# Reading the interface between a minibinder and a DnaJ domain

Target, a DnaJ domain-containing protein from Chloroflexota: MFTDYYAILEVPSNATLAEIKRSYRRLARQYHPDLNPATPNASNVERIKLLNEAYKVLNNPAKRASYDAQYMEERRRLAAQEARQRQLAAQQEARRREREMSWGAGIIGFVKELKKGLQDE

Starting minibinder, 69 residues: RRARRAGRFAAASRLAQLSDEADQLFRMWFHFIEQMSDDDDDDEDADEEADAQFQRVADRLNAALERLA

Modelled complex:
Amino acid sequence: MFTDYYAILEVPSNATLAEIKRSYRRLARQYHPDLNPATPNASNVERIKLLNEAYKVLNNPAKRASYDAQYMEERRRLAAQEARQRQLAAQQEARRREREMSWGAGIIGFVKELKKGLQDE
Amino acid sequence: RRARRAGRFAAASRLAQLSDEADQLFRMWFHFIEQMSDDDDDDEDADEEADAQFQRVADRLNAALERLA
């Protein structure tokens, strides 16, 4: 299971540390008791936990470097999966066209056999 | 799943304690959030110890919130 911390913090994957900190602070402020007196509550707990996890990793250069390697590997894996799905769909379409041609060839052969029967005896 | 094994009496006591701890950590967390620089362009080298202390508070908050969920 892969968690996209850049999406959680609403920053691009090439964000600077300053942009990460700014976005984290902006998002965390939405849960201030003055603005959200019901916090913590069930709907906010998961979001707060995710914000803190994302910041913990992305604000630390060593952890971010390790995460970025995993992030890029996940992107490569998804791209390969999509390419495989496109390849499988193309194979299925090619087989469908082959069955259509084979059906046509079967009809042509049937007509030839029918003609042969009428001429032969 | 451990909370299910605790009995009703013991589980109620832990829930009240966790809620109080979570509230305290939540307020500490906002204290640090408010102290963060509004100018994110600043070099924060001098703040490495403060960042470490903030991370400890954030980690403790997440652990307390995990117990509530």

The site is mostly helical. Target Tyr24, Ala28, Val45, Ile48 and Tyr55 offer nonpolar surface near the polar Asn52, a loop contributes Tyr31, His32 and Pro33, and Arg25, Lys49 and Lys56 supply positive charge. The binder meets them with two helices and an acidic connecting loop.

All structures and binding outcomes here are computed predictions, not laboratory measurements. Each mutant is built on and compared with the baseline, the best design so far.

## 1. W29R, I33E and L61F

What happens when W29R and I33E add charges to the binder's first helix while L61F adds a ring to its second?

Predicted affinity decreases sharply. Binder Trp29 originally hydrogen-bonds to target Tyr24 and Asn52 and lies against Ala28 and Ile48. Binder Ile33 covers target Tyr24 and Ala28, while binder Leu61 only grazes the site. The mutant cannot be placed reliably. Charges probably suit this largely nonpolar patch poorly, although no single change is isolated.

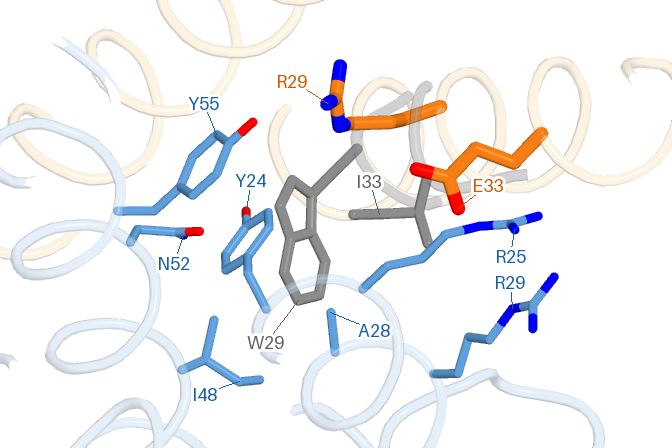
W29R and I33E overlaid on the earlier pose near target Tyr24, Ala28 and Asn52, with old side chains gray, new ones orange and target residues blue. Throughout, dashed lines are the polar contacts of just the one model drawn; the text follows the consensus of the predictions, so the two can differ.

## 2. L61S

How does the binder respond to L61S, a smaller and more polar side chain?

It is expected to be a far weaker binder. Binder Leu61 merely brushes target Ile48 and Asn52, yet with serine no dependable complex emerges. Such light contact does not explain the loss; leucine may instead support the packing between the binder's helices.

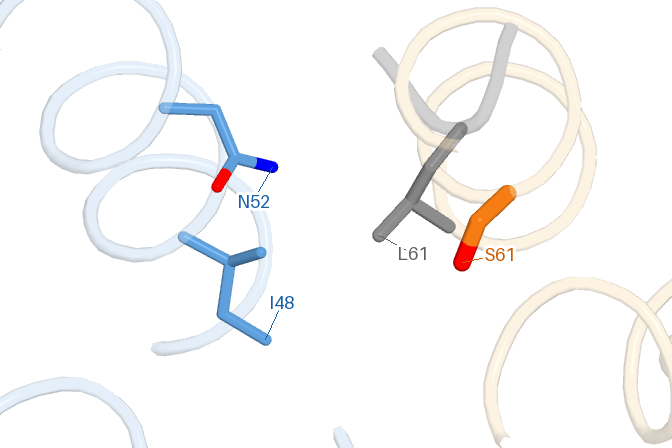
L61S beside target Ile48 and Asn52.

## 3. F30H, A58D and L65A

What follows from combining F30H, A58D and L65A?

The mutant is predicted to bind much more weakly. In the baseline, binder Phe30 rests on target Tyr31, His32 and Pro33, binder Ala58 meets target Asn52, and binder Leu65 covers target Pro40, Val45, Ile48 and Lys49. The mutant has no convincing bound arrangement. Lost hydrophobic surface or a crowded aspartate could each be responsible.

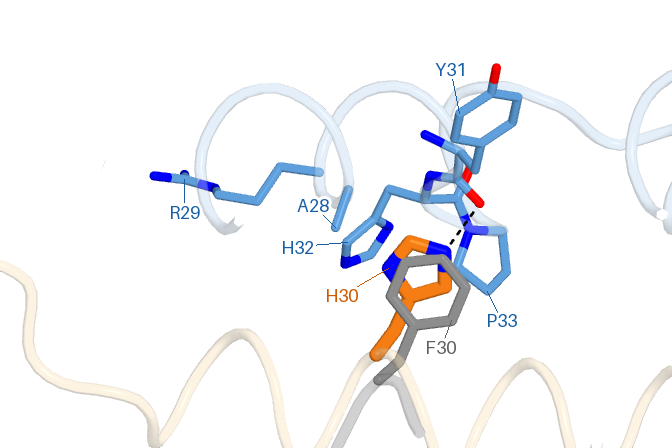
F30H beside target Tyr31, His32 and Pro33.

## 4. D40N

What does D40N do by removing a charge from the binder's loop?

Predicted affinity is about the same, and the starting design remains the baseline. Binder Asp40 forms a salt bridge with target Arg22 and touches Ala18, whereas asparagine holds no lasting contact. Binder Phe26 also leaves target Pro40. These interactions appear dispensable, perhaps because they lie at the rim of the site.

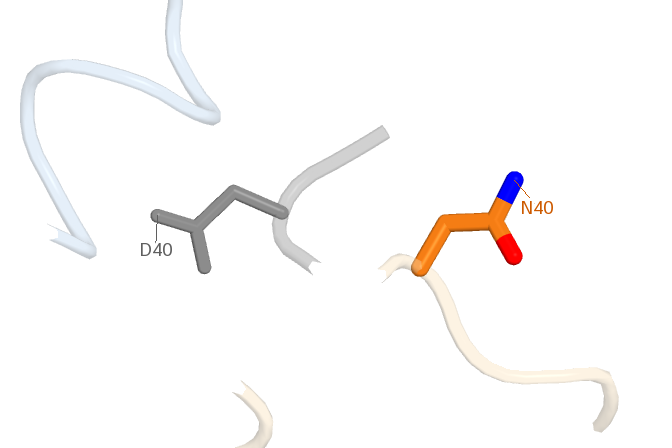
D40N with the old binder overlaid on the new pose and no target residue near enough to draw.

## 5. A16K

What is the effect of A16K, a lysine in the binder's first helix?

The mutant is predicted to bind more tightly and becomes the baseline. Neither alanine nor lysine makes a steady contact with the target here, so contacts cannot account for the gain. An indirect effect on the binder's helix is possible.

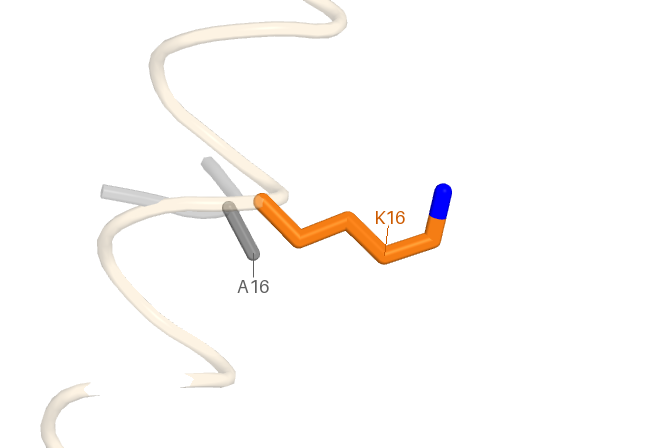
A16K, with no target residue close enough to show.

## 6. M36F, F54L and A58K

How does the binder fare with M36F, F54L and A58K?

Predicted affinity falls steeply. Binder Met36 lies along target Lys21, Tyr24 and Arg25, with a backbone hydrogen bond to Arg25, and binder Phe54 meets target Tyr24 and Tyr55. No reliable pose remains. The changes may spoil the fit around these tyrosines, or lysine may be too long for the space beside target Asn52.

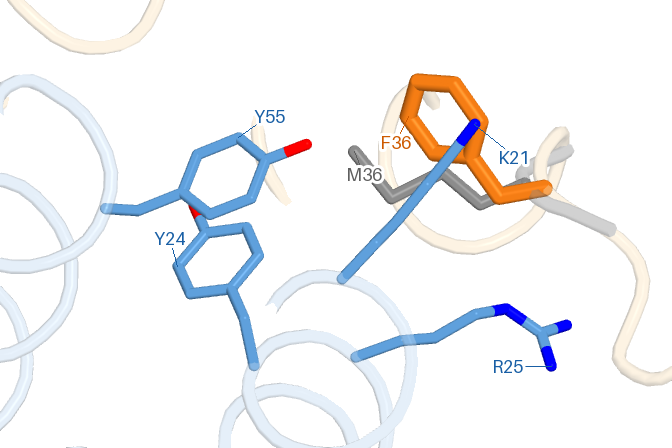
M36F overlaid on the earlier pose, near target Lys21, Tyr24, Arg25 and Tyr55.

## 7. A12I

What comes of A12I, a bulkier residue near the binder's N-terminus?

Predicted affinity is essentially unchanged, and the change is not kept. Neither residue engages the target consistently. Binder Ala58 loses its contact with target Asn52, which suggests that this contact contributes little.

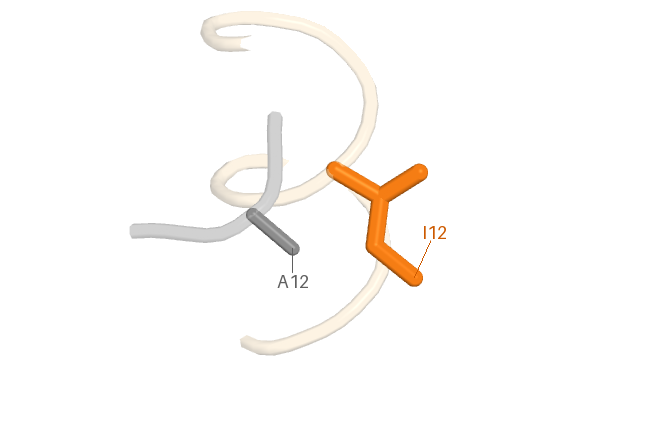
A12I, with no target residue within drawing distance.

## 8. A58I

What happens when A58I puts a branched side chain in the second helix?

The mutant is expected to be a weaker binder. Isoleucine touches target Asn52 as alanine does, but binder Asn62 stops packing against that residue. A new salt bridge from binder Glu34 to target Arg25 does not compensate. Alanine's value may lie in leaving room for its neighbours.

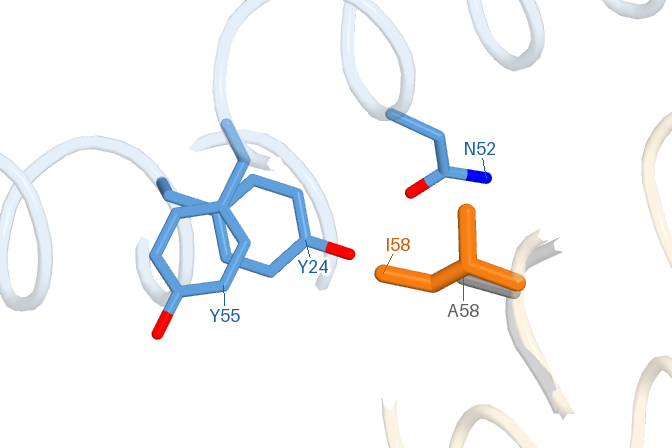
A58I among target Tyr24, Asn52 and Tyr55.

## 9. M36D, D38Q and L61Y

What results from M36D and D38Q in the loop, together with L61Y?

Binding is predicted to be far weaker. The changes remove binder Met36's nonpolar side chain from target Tyr24, neutralize binder Asp38, which pairs with target Arg25, and enlarge binder position 61. The mutant's placement is uncertain, so the effects of lost packing, relocated charge and added bulk cannot be separated.

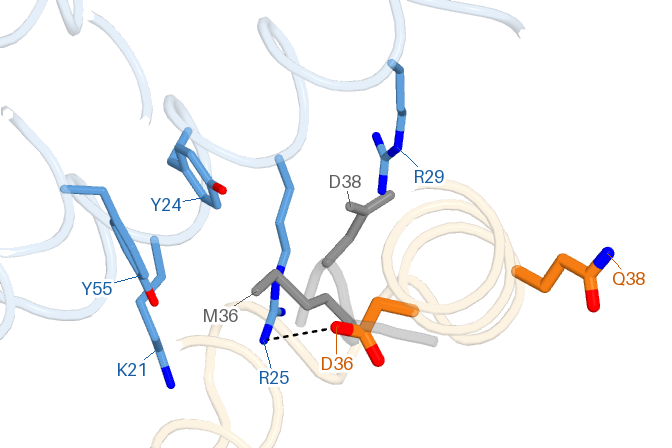
M36D and D38Q near target Lys21, Tyr24 and Arg25.

## 10. I33V

How does shortening a side chain by one carbon, as in I33V, affect the design?

Predicted affinity stays about level, and the baseline keeps isoleucine. Valine retains the backbone hydrogen bond to target Arg25 and the contact with Ala28, but no longer reaches Tyr24. Elsewhere, binder Glu34 loses its salt bridge to target Arg29, while binder Arg27 gains one to target Asp34. Such shifts may offset each other.

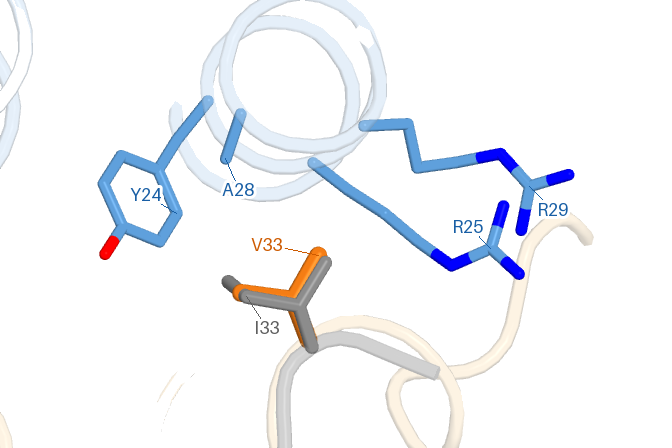
I33V beside target Tyr24, Arg25 and Ala28.

## 11. D51R

What does the charge reversal D51R do?

Predicted affinity decreases. Binder Asp51 only skims target Lys21 and Asn59, and arginine skims just Asn59. Farther off, despite some new contacts, binder Phe26 loses target Ile48 and binder Phe30 loses target Tyr31 and Pro33. Positive charge near a basic surface may shift the binder enough to unseat these rings.

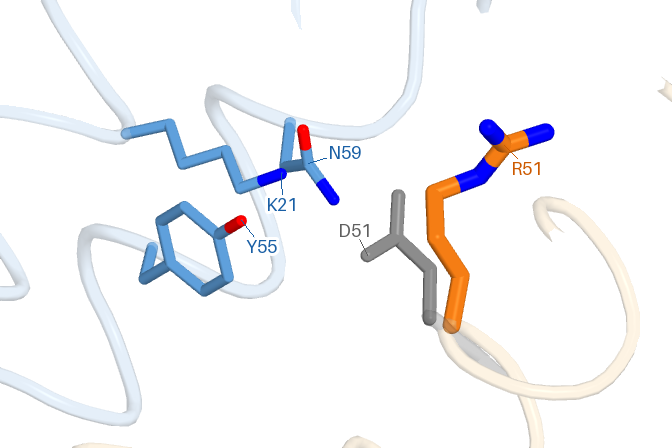
D51R near target Lys21, Tyr55 and Asn59.

## 12. L65K

What follows when L65K exchanges leucine for lysine?

The mutant is predicted to bind much more weakly. Binder Leu65 nestles against target Val45, Ile48 and Lys49; with lysine, no trustworthy pose is found. A charge here would probably be partly buried and close to target Lys49. This single change argues for a hydrophobic residue, consistent with the earlier mutant containing L65A.

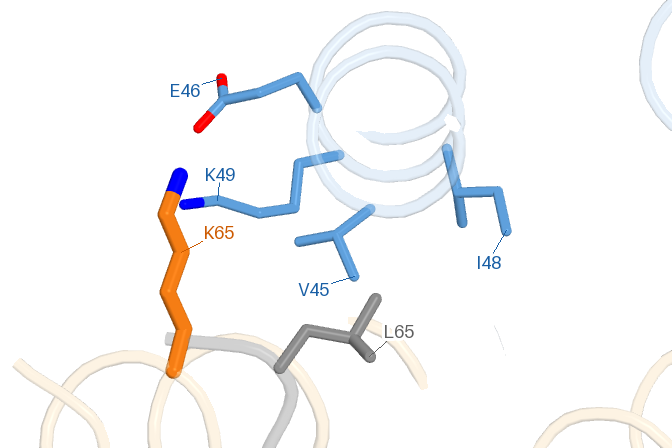
L65K overlaid on the earlier pose, beside target Val45, Ile48 and Lys49.

## 13. S19D, E34K and N62Q

How do S19D, E34K and N62Q act together?

Predicted affinity decreases greatly. Binder Asp19 gains a hydrogen bond to target Thr39, but binder Lys34 loses glutamate's salt bridge to target Arg29 and its backbone hydrogen bond to Arg25. Binder Gln62 still bonds to the backbone of target Lys49 but gives up Asn52. Charge repulsion and an overlong amide are both plausible causes.

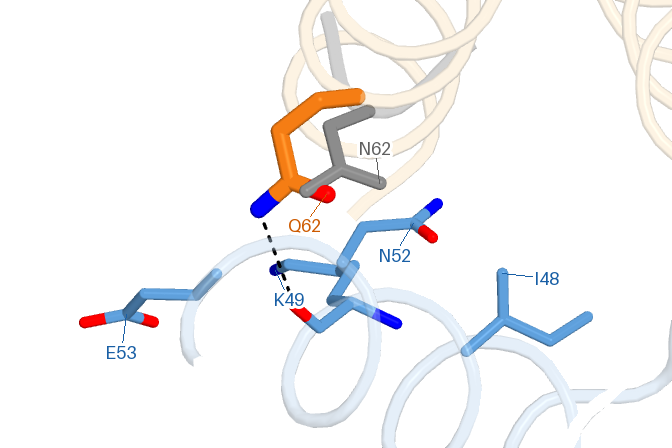
N62Q beside target Lys49 and Asn52.

## 14. A11G, V57T and A69Q

What results from combining A11G, V57T and A69Q?

The mutant is expected to be a stronger binder, and all three changes join the baseline. Binder positions 11 and 57 make no steady target contact before or after. Unlike alanine, binder Gln69 reaches target Val45 and hydrogen-bonds to Lys49. Extending the interface is a likely explanation, though A69Q is not tested alone.

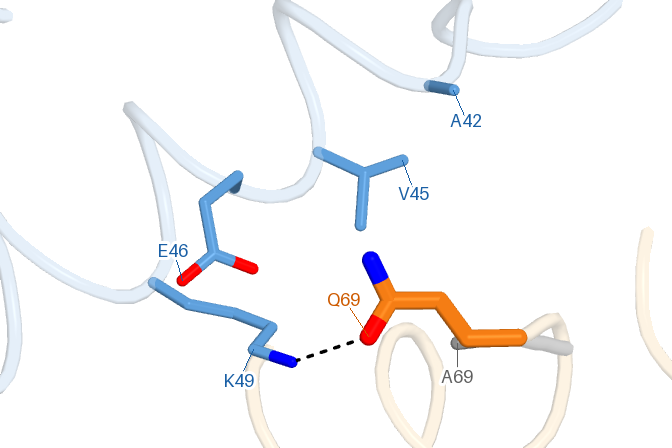
A69Q near target Val45 and Lys49.

## 15. D59Y, N62A and E66I

What happens when D59Y, N62A and E66I make the second helix less polar?

The mutant is predicted to bind far more weakly. Binder Asp59 and Glu66 form salt bridges with target Lys56 and Lys49, respectively, and binder Asn62 hydrogen-bonds to target Asn52 and the Lys49 backbone. The replacements cannot reproduce these bonds, and no clear binding mode remains. This stretch seems to need polar partners.

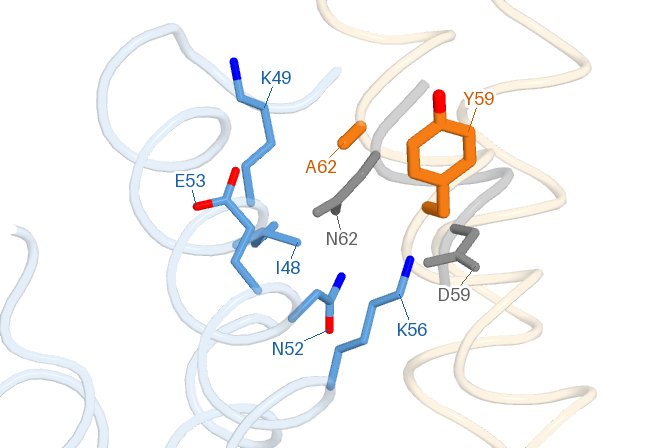
N62A and D59Y overlaid on the earlier pose, near target Lys49, Asn52 and Lys56.

## 16. F30L, N62Y and Q69R

How does the design respond to F30L, N62Y and Q69R?

Predicted affinity drops sharply. Binder Phe30 spans target Arg29, Tyr31, His32 and Pro33, while binder Asn62 and Gln69 both hydrogen-bond to target Lys49. The mutant has no reliable placement. Leucine may cover less of the loop, tyrosine may crowd the site, and arginine may repel target Lys49.

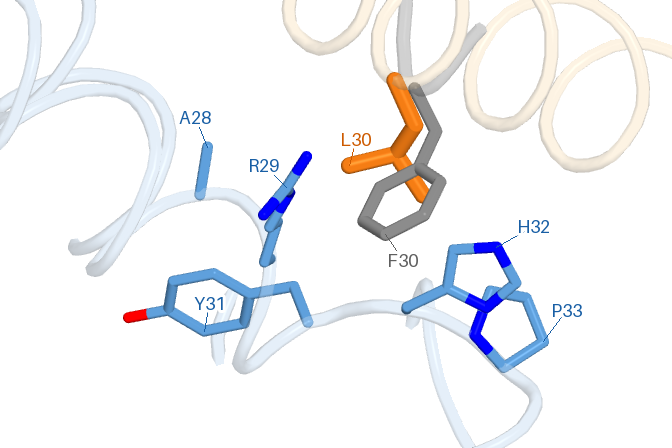
F30L beside target Arg29, Tyr31, His32 and Pro33.

## What the target wants

The best design carries A11G, A16K, V57T and A69Q, and is predicted to bind far more tightly than the start.

Its sequence: RRARRAGRFAGASRLKQLSDEADQLFRMWFHFIEQMSDDDDDDEDADEEADAQFQRTADRLNAALERLQ

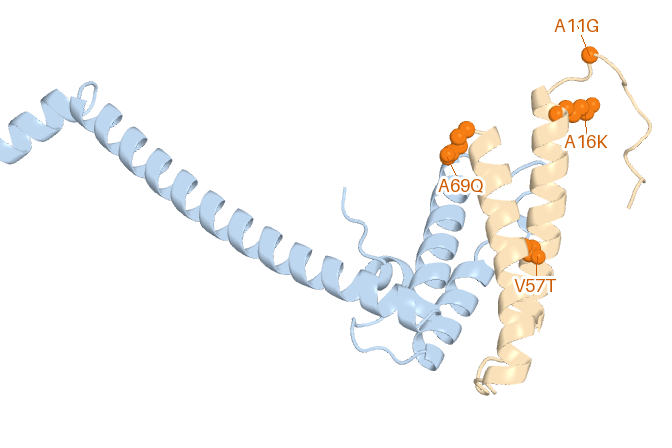
The final complex, with the target pale blue, the binder pale orange and side chains that differ from the start as orange spheres.

The predictions favor a hydrophobic face on the binder: aromatic Phe26, Trp29, Phe30 and Phe54, with Ile33 (or valine), Met36, Leu61 and Leu65. Single changes support the two leucines most directly; evidence for the others comes mainly from contacts and combined changes.

Around that face, they favor a small residue at binder position 58, Asn62 for hydrogen bonding, and acidic Asp38, Asp59 and Glu66 opposite target Arg25, Lys56 and Lys49. Binder Gln69 may extend the interface, and Lys16 helps without a steady contact. They disfavor charges in the hydrophobic face, added bulk at binder positions 58 and probably 62, and positive side chains facing the target's lysines and arginines.